Nanobody variants against 2-hydroxyacyl-CoA dehydratase

The target is 2-hydroxyacyl-CoA dehydratase, or possibly one domain of it: MTRSEVYDALRAWLQSHGFDVGYRVQKRFWNEMEGTEVERYLVIQQNGGGKPEEAITRDFFRILVLSGQNDSDINEVENRADAIRQAMIDDYQTECIISMQPIGGITAIQTEEGRYLFDISFQTIISR

The starting nanobody, numbered sequentially along its chain: EVQLVESGGGLVQPGGSLTLSCAASGSTSGINNMAWYRQAPGKKRELVAGININGYTSYMDSVKGRFTISRDNAKNSVYLQMNSLRAEDTAVYYCAAFDPDDEPNIYWGQGTLVTVSS

Computed backbone of the complex, before any changes:
Amino acid sequence: MTRSEVYDALRAWLQSHGFDVGYRVQKRFWNEMEGTEVERYLVIQQNGGGKPEEAITRDFFRILVLSGQNDSDINEVENRADAIRQAMIDDYQTECIISMQPIGGITAIQTEEGRYLFDISFQTIISR
Amino acid sequence: EVQLVESGGGLVQPGGSLTLSCAASGSTSGINNMAWYRQAPGKKRELVAGININGYTSYMDSVKGRFTISRDNAKNSVYLQMNSLRAEDTAVYYCAAFDPDDEPNIYWGQGTLVTVSS
């Protein structure tokens, strides 16, 4: 299964739970578009991987959930991040992915522009 | 490329109802998210309601319980049923569609004017 196919599977999984509604979804890198100061982002990033010669492949990913700049409802954004992490526990599989397993808790930072960023780190286990 | 055409705007009295429609044409197979935005004169454009291809929805607080977004995937169309309209709902309403490939593309319609006035 290619890296691009893993990104597409994670994107589809987010969609299947409605987690993409109201968010701009991006793969690989967060790219803040001009004129989107009030818009929210949801970014899927790879963060390392395991040995390729096994019957399974272990890759590390994170989902970044970003508020708008000076967003009036940070609670909604944090709740979205919590819901995504909980869904990985409750519905840890998709057609192509054997397991999604969160790593630790949600890490939060504030950007210089005044966005909150919630980082959900997790491991994927993919059959070969 | 995707083209979006809105219709259904008009003048309505407070408490009245309107249905907005948006038809997508062109390369529509990659569209997952669709939404309605609105922009009142002198204000920033704001997200009113969104819907994904699976039918999950989200609404801004001020329209919850009054507006309903829906879609017909076979017709590549999205609808906004607006009930219990108020003067503050007066705006140009824009349909938007999100391209899941090569983010961050958003396609916009031309807008349809809704005026709520006695």
């Amino acid at each position: 299964m290619t890296r691009s196919e893993v990104y597409d599977a994670l994107r589809a999984w987010l969609q299947s739970h409605g987690f993409d509604v109201g968010y701009r979804v991006q793969k690989r890198f967060w790219n803040e578009m001009e004129g989107t100061e009030v818009e929210r982002y949801l970014v899927i990033q790879q963060n390392g991987g395991g040995k390729p010669e096994e019957a399974i492949t272990r890759d590390f990913f994170r989902i970044l959930v970003l508020s708008g700049q000076n967003d009036s409802d940070i609670n909604e954004v944090e709740n979205r991040a919590d819901a995504i992490r909980q869904a990985m526990i409750d519905d840890y599989q998709t057609e192509c992915i054997i397991s999604m397993q969160p790593i630790g808790g949600i890490t939060a930072i504030q950007t210089e522009e005044g966005r909150y960023l919630f980082d959900i780190s997790f491991q994927t286990i993919i059959s070969r | 490329e995707v083209q979006l055409v809105e219709s259904g705007g008009g003048l309505v009295q407070p408490g009245g109802s309107l249905t907005l429609s948006c038809a997508a044409s062109g390369s529509t197979s990659g569209i997952n998210n669709m939404a309605w935005y609105r922009q009142a004169p002198g204000k920033k454009r704001e997200l009113v309601a969104g819907i994904n291809i699976n039918g999950y929805t989200s609404y801004m607080d001020s329209v919850k319980g009054r507006f309903t977004i829906s879609r017909d995937n076979a017709k590549n169309s999205v609808y906004l049923q607006m009930n219990s309209l108020r003067a503050e709902d007066t705006a140009v309403y824009y349909c938007a569609a999100f391209d899941p490939d090569d983010e961050p593309n958003i396609y916009w319609g031309q807008g349809t004017l809704v005026t709520v006035s006695s």

All structures and binding outcomes here are computed, not measured.

The binder is changed from P to D at position 100, in CDR3, and predicted binding improves. The proline makes no lasting contact, whereas the aspartate forms a salt bridge with target R11, which probably explains the gain. This mutant becomes the parent sequence, on which further substitutions are made and judged.

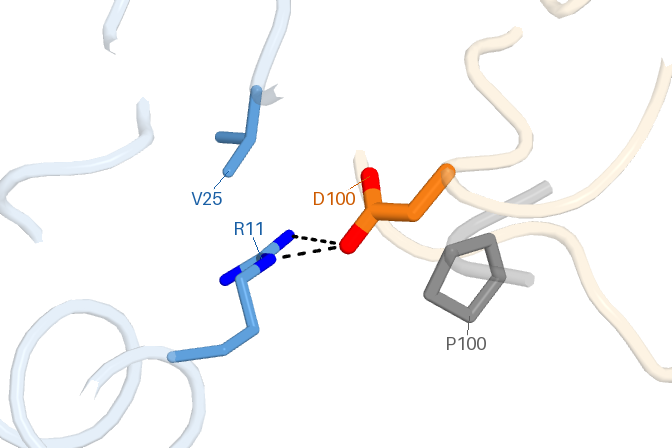
P to D at position 100 with target R11 and V25, showing the old side chain in gray, the new in orange and target residues in blue. Dashes in these pictures mark polar contacts in a single prediction; the discussion ignores those that don't recur across predictions.

The verdict on N to Y at position 52, in CDR2, with D to F at position 100 is greatly reduced predicted binding. In the parent, N52 hydrogen-bonds to target D20 and the Q15 backbone and rests against V21. The mutant cannot be placed reliably, but aromatic rings presumably suit neither this polar site nor the pairing with target R11. Neither is kept.

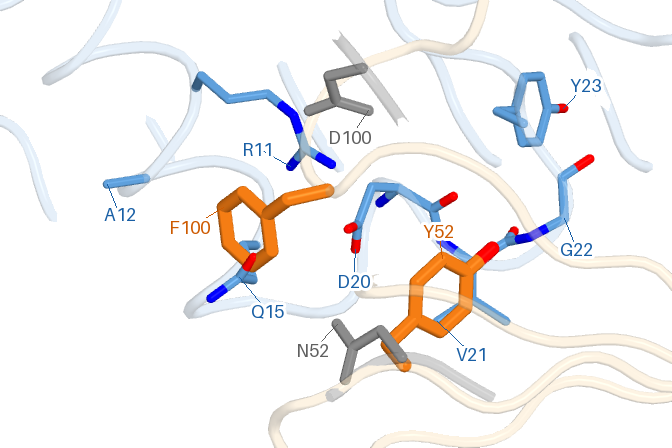
N to Y at position 52 and D to F at position 100, laid onto the parent's pose, with target R11, Q15, D20 and V21.

Relative to the parent sequence, N to R at position 52 with S to T at position 58 makes the modelled interaction far weaker. Both original CDR2 residues lie against target V21. With no dependable model of the new complex, this pair alone cannot tell us which is responsible, and the parent stands.

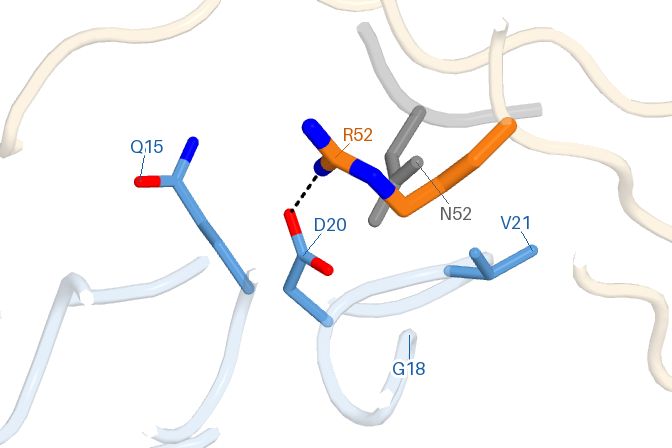
N to R at position 52 with target Q15, G18, D20 and V21.

G to R at position 50 with Y to W at position 56, both in CDR2, is computed to be strongly unfavorable. Binder G50 only grazes target V21, while Y56 lies along target S16, H17 and G18 and hydrogen-bonds to the S16 backbone. The added bulk may not fit, though the mutant's placement is too uncertain to say. Both are dropped.

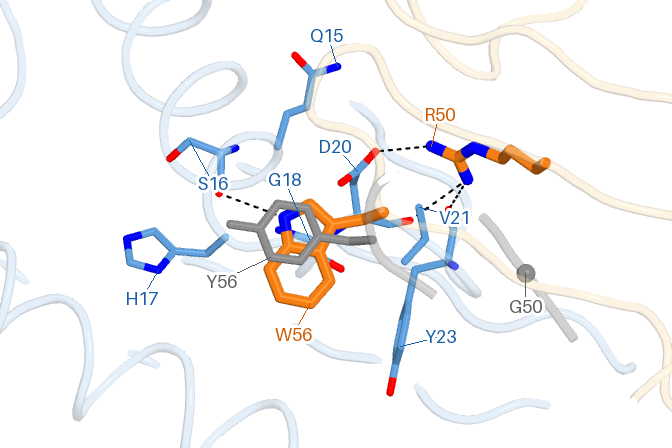
G to R at position 50 and Y to W at position 56 with target S16, H17, G18 and V21.

F to Y at position 98 with I to G at position 106, placed in the parent's CDR3, is predicted to favor binding. The ring at 98 stays against target R24, and its new hydroxyl allows a hydrogen bond to E39. Glycine gives up most of the isoleucine's contact with those residues, while binder W108 now meets target E39 and N52 settles against target D20. The hydrogen bond is a plausible contributor, but the substitutions are not separated. Both enter the parent sequence.

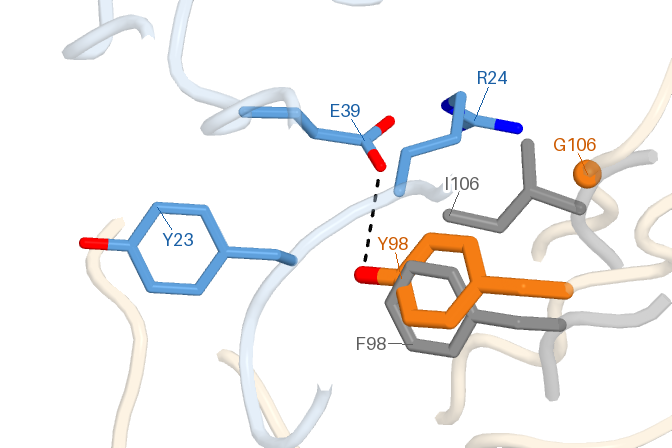
F to Y at position 98 and I to G at position 106 with target Y23, R24 and E39.

Changing Y to F at position 98 and N to P at position 105 severely impairs predicted binding. Without the hydroxyl, residue 98 loses its bond to target E39 and most contact with R24. Residue 105, also in CDR3, leaves target R24 for M33, although the binder's P104 backbone gains a hydrogen bond to R24. Either the lost bond or proline's rigidity could be responsible, and the parent stays.

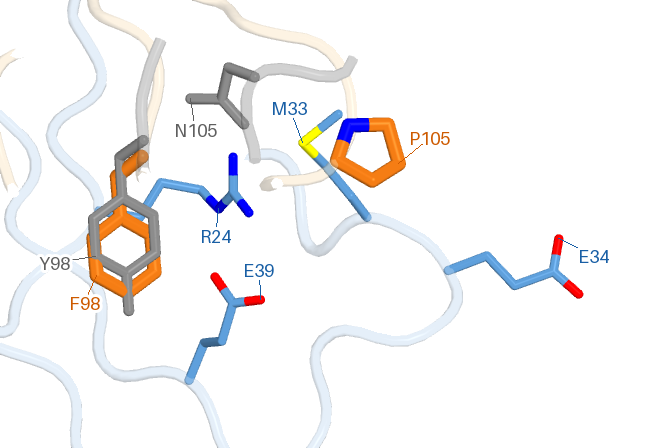
Y to F at position 98 and N to P at position 105, with the old binder laid onto the new pose, beside target R24, M33 and E39.

For N to Y at position 33, in CDR1, with I to W at position 51, in CDR2, the computed verdict is reduced binding. Binder N33 hydrogen-bonds to the target backbone at D20 and Y23; tyrosine instead bonds to the G22 backbone and leans on V21. Residue 51 hardly reaches the target either way. The binder shifts and loses its salt bridge to target R11. Neither substitution is retained.

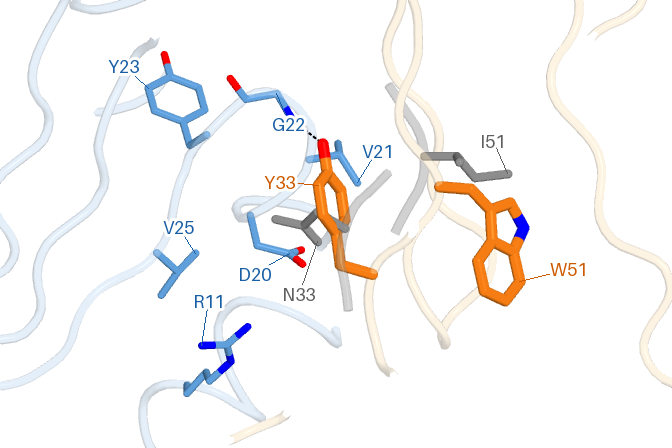
N to Y at position 33 and I to W at position 51 with target D20, V21, G22 and Y23.

Compared with the parent, N to R at position 52 alone makes the predicted interaction far weaker, and is discarded. No trustworthy placement emerges. My inference is that target Q15 and D20 need a short, polar bridge, which arginine is too long to supply even though its charge complements D20.

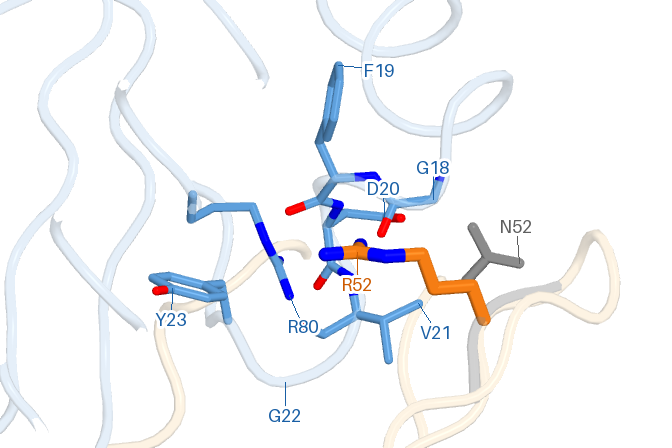
N to R at position 52, laid onto the parent's pose, with target D20, V21, Y23 and R80.

N to Y at position 33 by itself is modelled as unfavorable. The bonds to the target backbone at D20 and Y23 again give way to contacts with V21 and G22, and binder Y37 replaces W108 against target E39. The tyrosine thus carries a predicted cost without the tryptophan at 51, probably because a compact amide fits this backbone better. N33 stays.

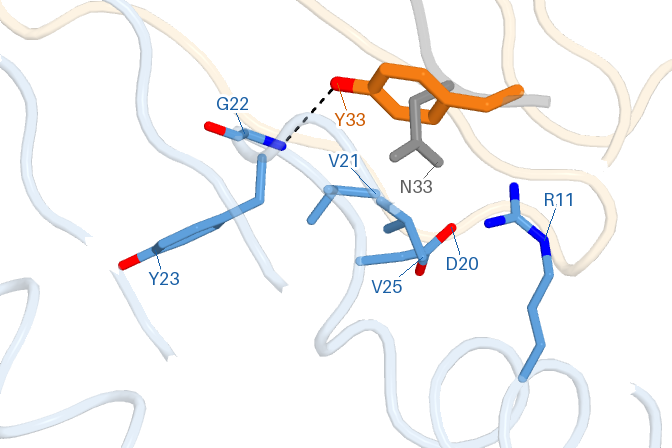
N to Y at position 33 with target D20, V21, G22 and Y23.

Y to R at position 56 with N to S at position 105 seems of little consequence for predicted binding. Arginine preserves the hydrogen bond to the target's S16 backbone and the contact with H17 and G18. Residue 105 trades packing against target R24 for a hydrogen bond through its own backbone. Similar contacts may explain the similar result, and the parent is retained.

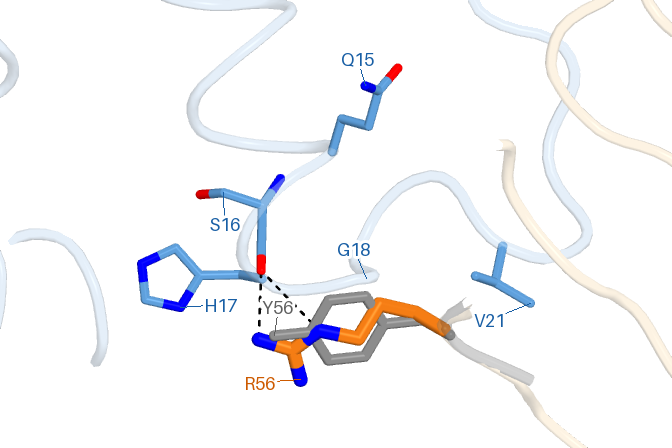
Y to R at position 56 with target S16, H17 and G18.

The binder is changed by N to T at position 54, in CDR2, and Y to H at position 98, and predicted binding is enhanced. The local contacts do not explain why: residue 54 still lies against target Q15, and histidine, like tyrosine, rests on target R24 and bonds to E39. Farther along CDR3, D102 gains packing and a backbone-to-backbone hydrogen bond with target K27, though it nears the like charge of D8, and binder D100 loses its salt bridge. Both substitutions are carried forward.

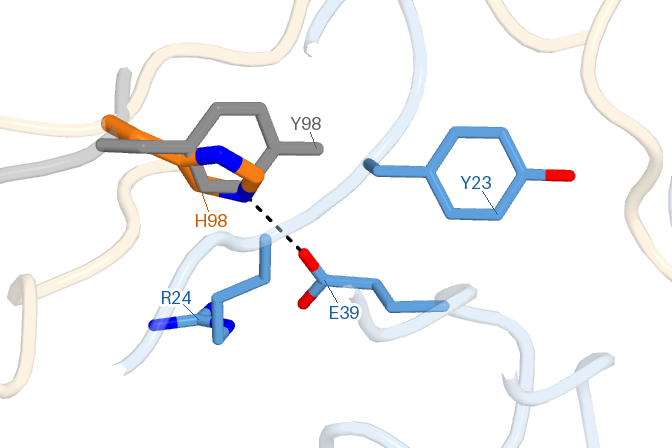
Y to H at position 98 with target Y23, R24 and E39.

The prediction for I to Y at position 51 with H to N at position 98 is greatly reduced binding. Residue 51 remains marginal, while asparagine only brushes target Y23, R24 and E39, apparently lacking histidine's reach and flat ring. Binder D102 also loses its backbone bond to target K27 and a salt bridge to R28. The parent is unchanged.

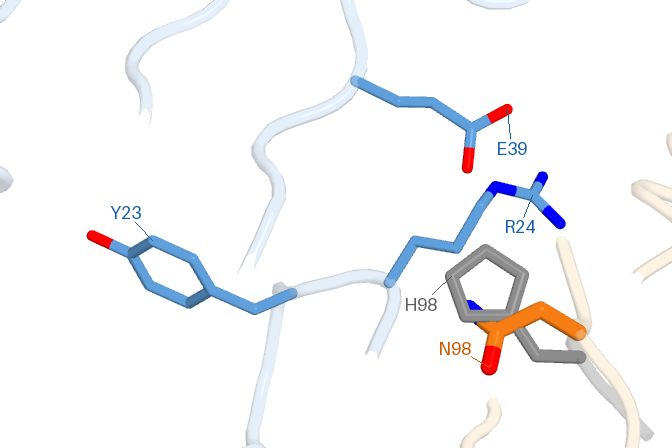
H to N at position 98 with target Y23, R24 and E39.

Against the parent sequence, H to Y at position 98 makes the computed interaction far weaker. Tyrosine still rests on target R24 but misses E39, and binder D102 loses its backbone bond to target K27. Tyrosine does reach E39 when binder residue 54 is asparagine, so its fit seems to depend on context. Alongside T54, histidine clearly matters, and it stays.

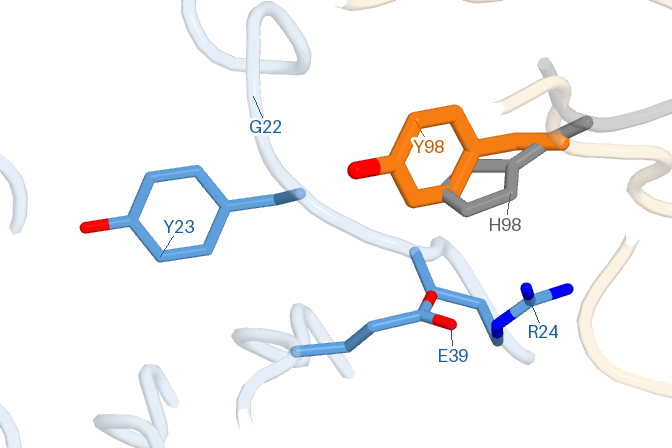
H to Y at position 98 with target G22, Y23, R24 and E39.

H to I at position 98 with D to W at position 102 is predicted to be highly unfavorable. Isoleucine contacts target G22, Y23 and R24 but cannot hydrogen-bond to E39. Tryptophan finds no stable partner, whereas the aspartate forms salt bridges with target K27 and R28. Both losses plausibly count, and the return of binder D100's salt bridge does not compensate. The pair is dropped.

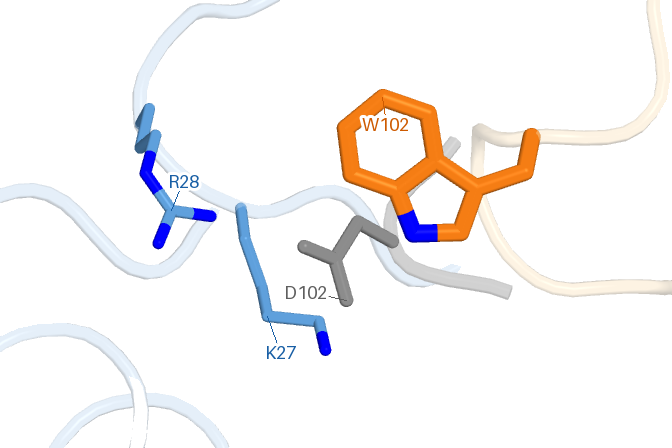
D to W at position 102, with the old binder laid onto the new pose, beside target K27 and R28.

It seems that N to Y at position 52 with H to N at position 98, placed in the parent sequence, is very unfavorable to modelled binding. The mutant has no reliable placement, but it replaces the side chains that hydrogen-bond to target Q15, D20 and E39, and either change could account for the result. The parent stands.

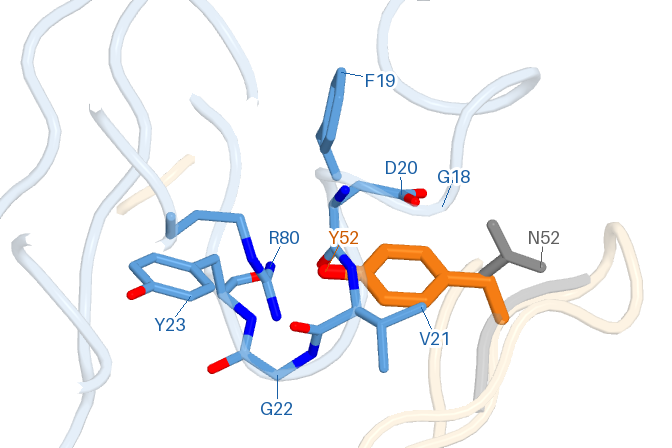
N to Y at position 52, laid onto the parent's pose, with target D20, V21, Y23 and R80.

The binder is changed from T to N at position 54, and predicted binding is impaired, even though asparagine adds a hydrogen bond to target Q15. In CDR3, D100 regains its salt bridge to target R11, but D102 and P104 lose their backbone bonds to target K27 and R24, respectively. Threonine may therefore help indirectly, through how the binder sits, and it is kept.

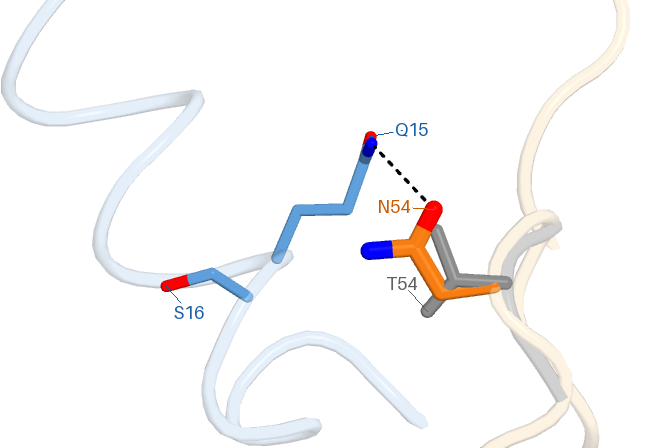
T to N at position 54 with target Q15 and S16.

The best design in the series carries T54, H98, D100 and G106, has a confidently modelled interface, and is predicted to bind far better than the start: EVQLVESGGGLVQPGGSLTLSCAASGSTSGINNMAWYRQAPGKKRELVAGINITGYTSYMDSVKGRFTISRDNAKNSVYLQMNSLRAEDTAVYYCAAHDDDDEPNGYWGQGTLVTVSS

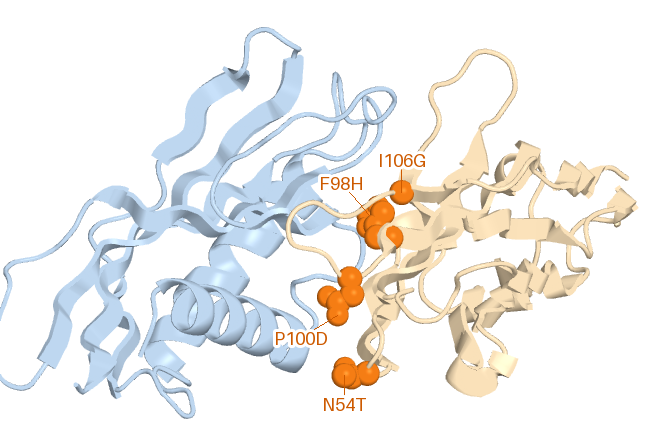
The whole final complex, with the target in pale blue, the binder in pale orange and the side chains that differ from the start as orange spheres.

Along the target stretch from Q15 to Y23, the predictions favor compact polar side chains on the binder: asparagine at 33 for the target backbone, asparagine at 52 to bridge target Q15 and D20, and threonine at 54 against Q15. Position 56 lies along target S16 to G18, where tyrosine serves and arginine appears tolerated, at least alongside serine at 105. In CDR3, they favor a ring at 98 that both rests on target R24 and hydrogen-bonds to E39, best supplied by histidine in combination with binder T54. The best model also pairs an aspartate at 102 with target K27 and R28 and bonds the binder's P104 backbone to target R24. Aspartate at 100 is favored over proline in the starting sequence, though its salt bridge is absent from the final complex.

The predictions argue against tyrosine at binder position 33, long or bulky side chains at 52, and anything at 98 that gives up the bond to target E39. Added bulk at 50, 56 or 102 and proline at 105 are also suspect, although each appears only alongside another substitution. An extra hydrogen bond or salt bridge does not by itself promise better predicted binding, particularly when the CDR3 contacts with target R24 and K27 are lost in exchange.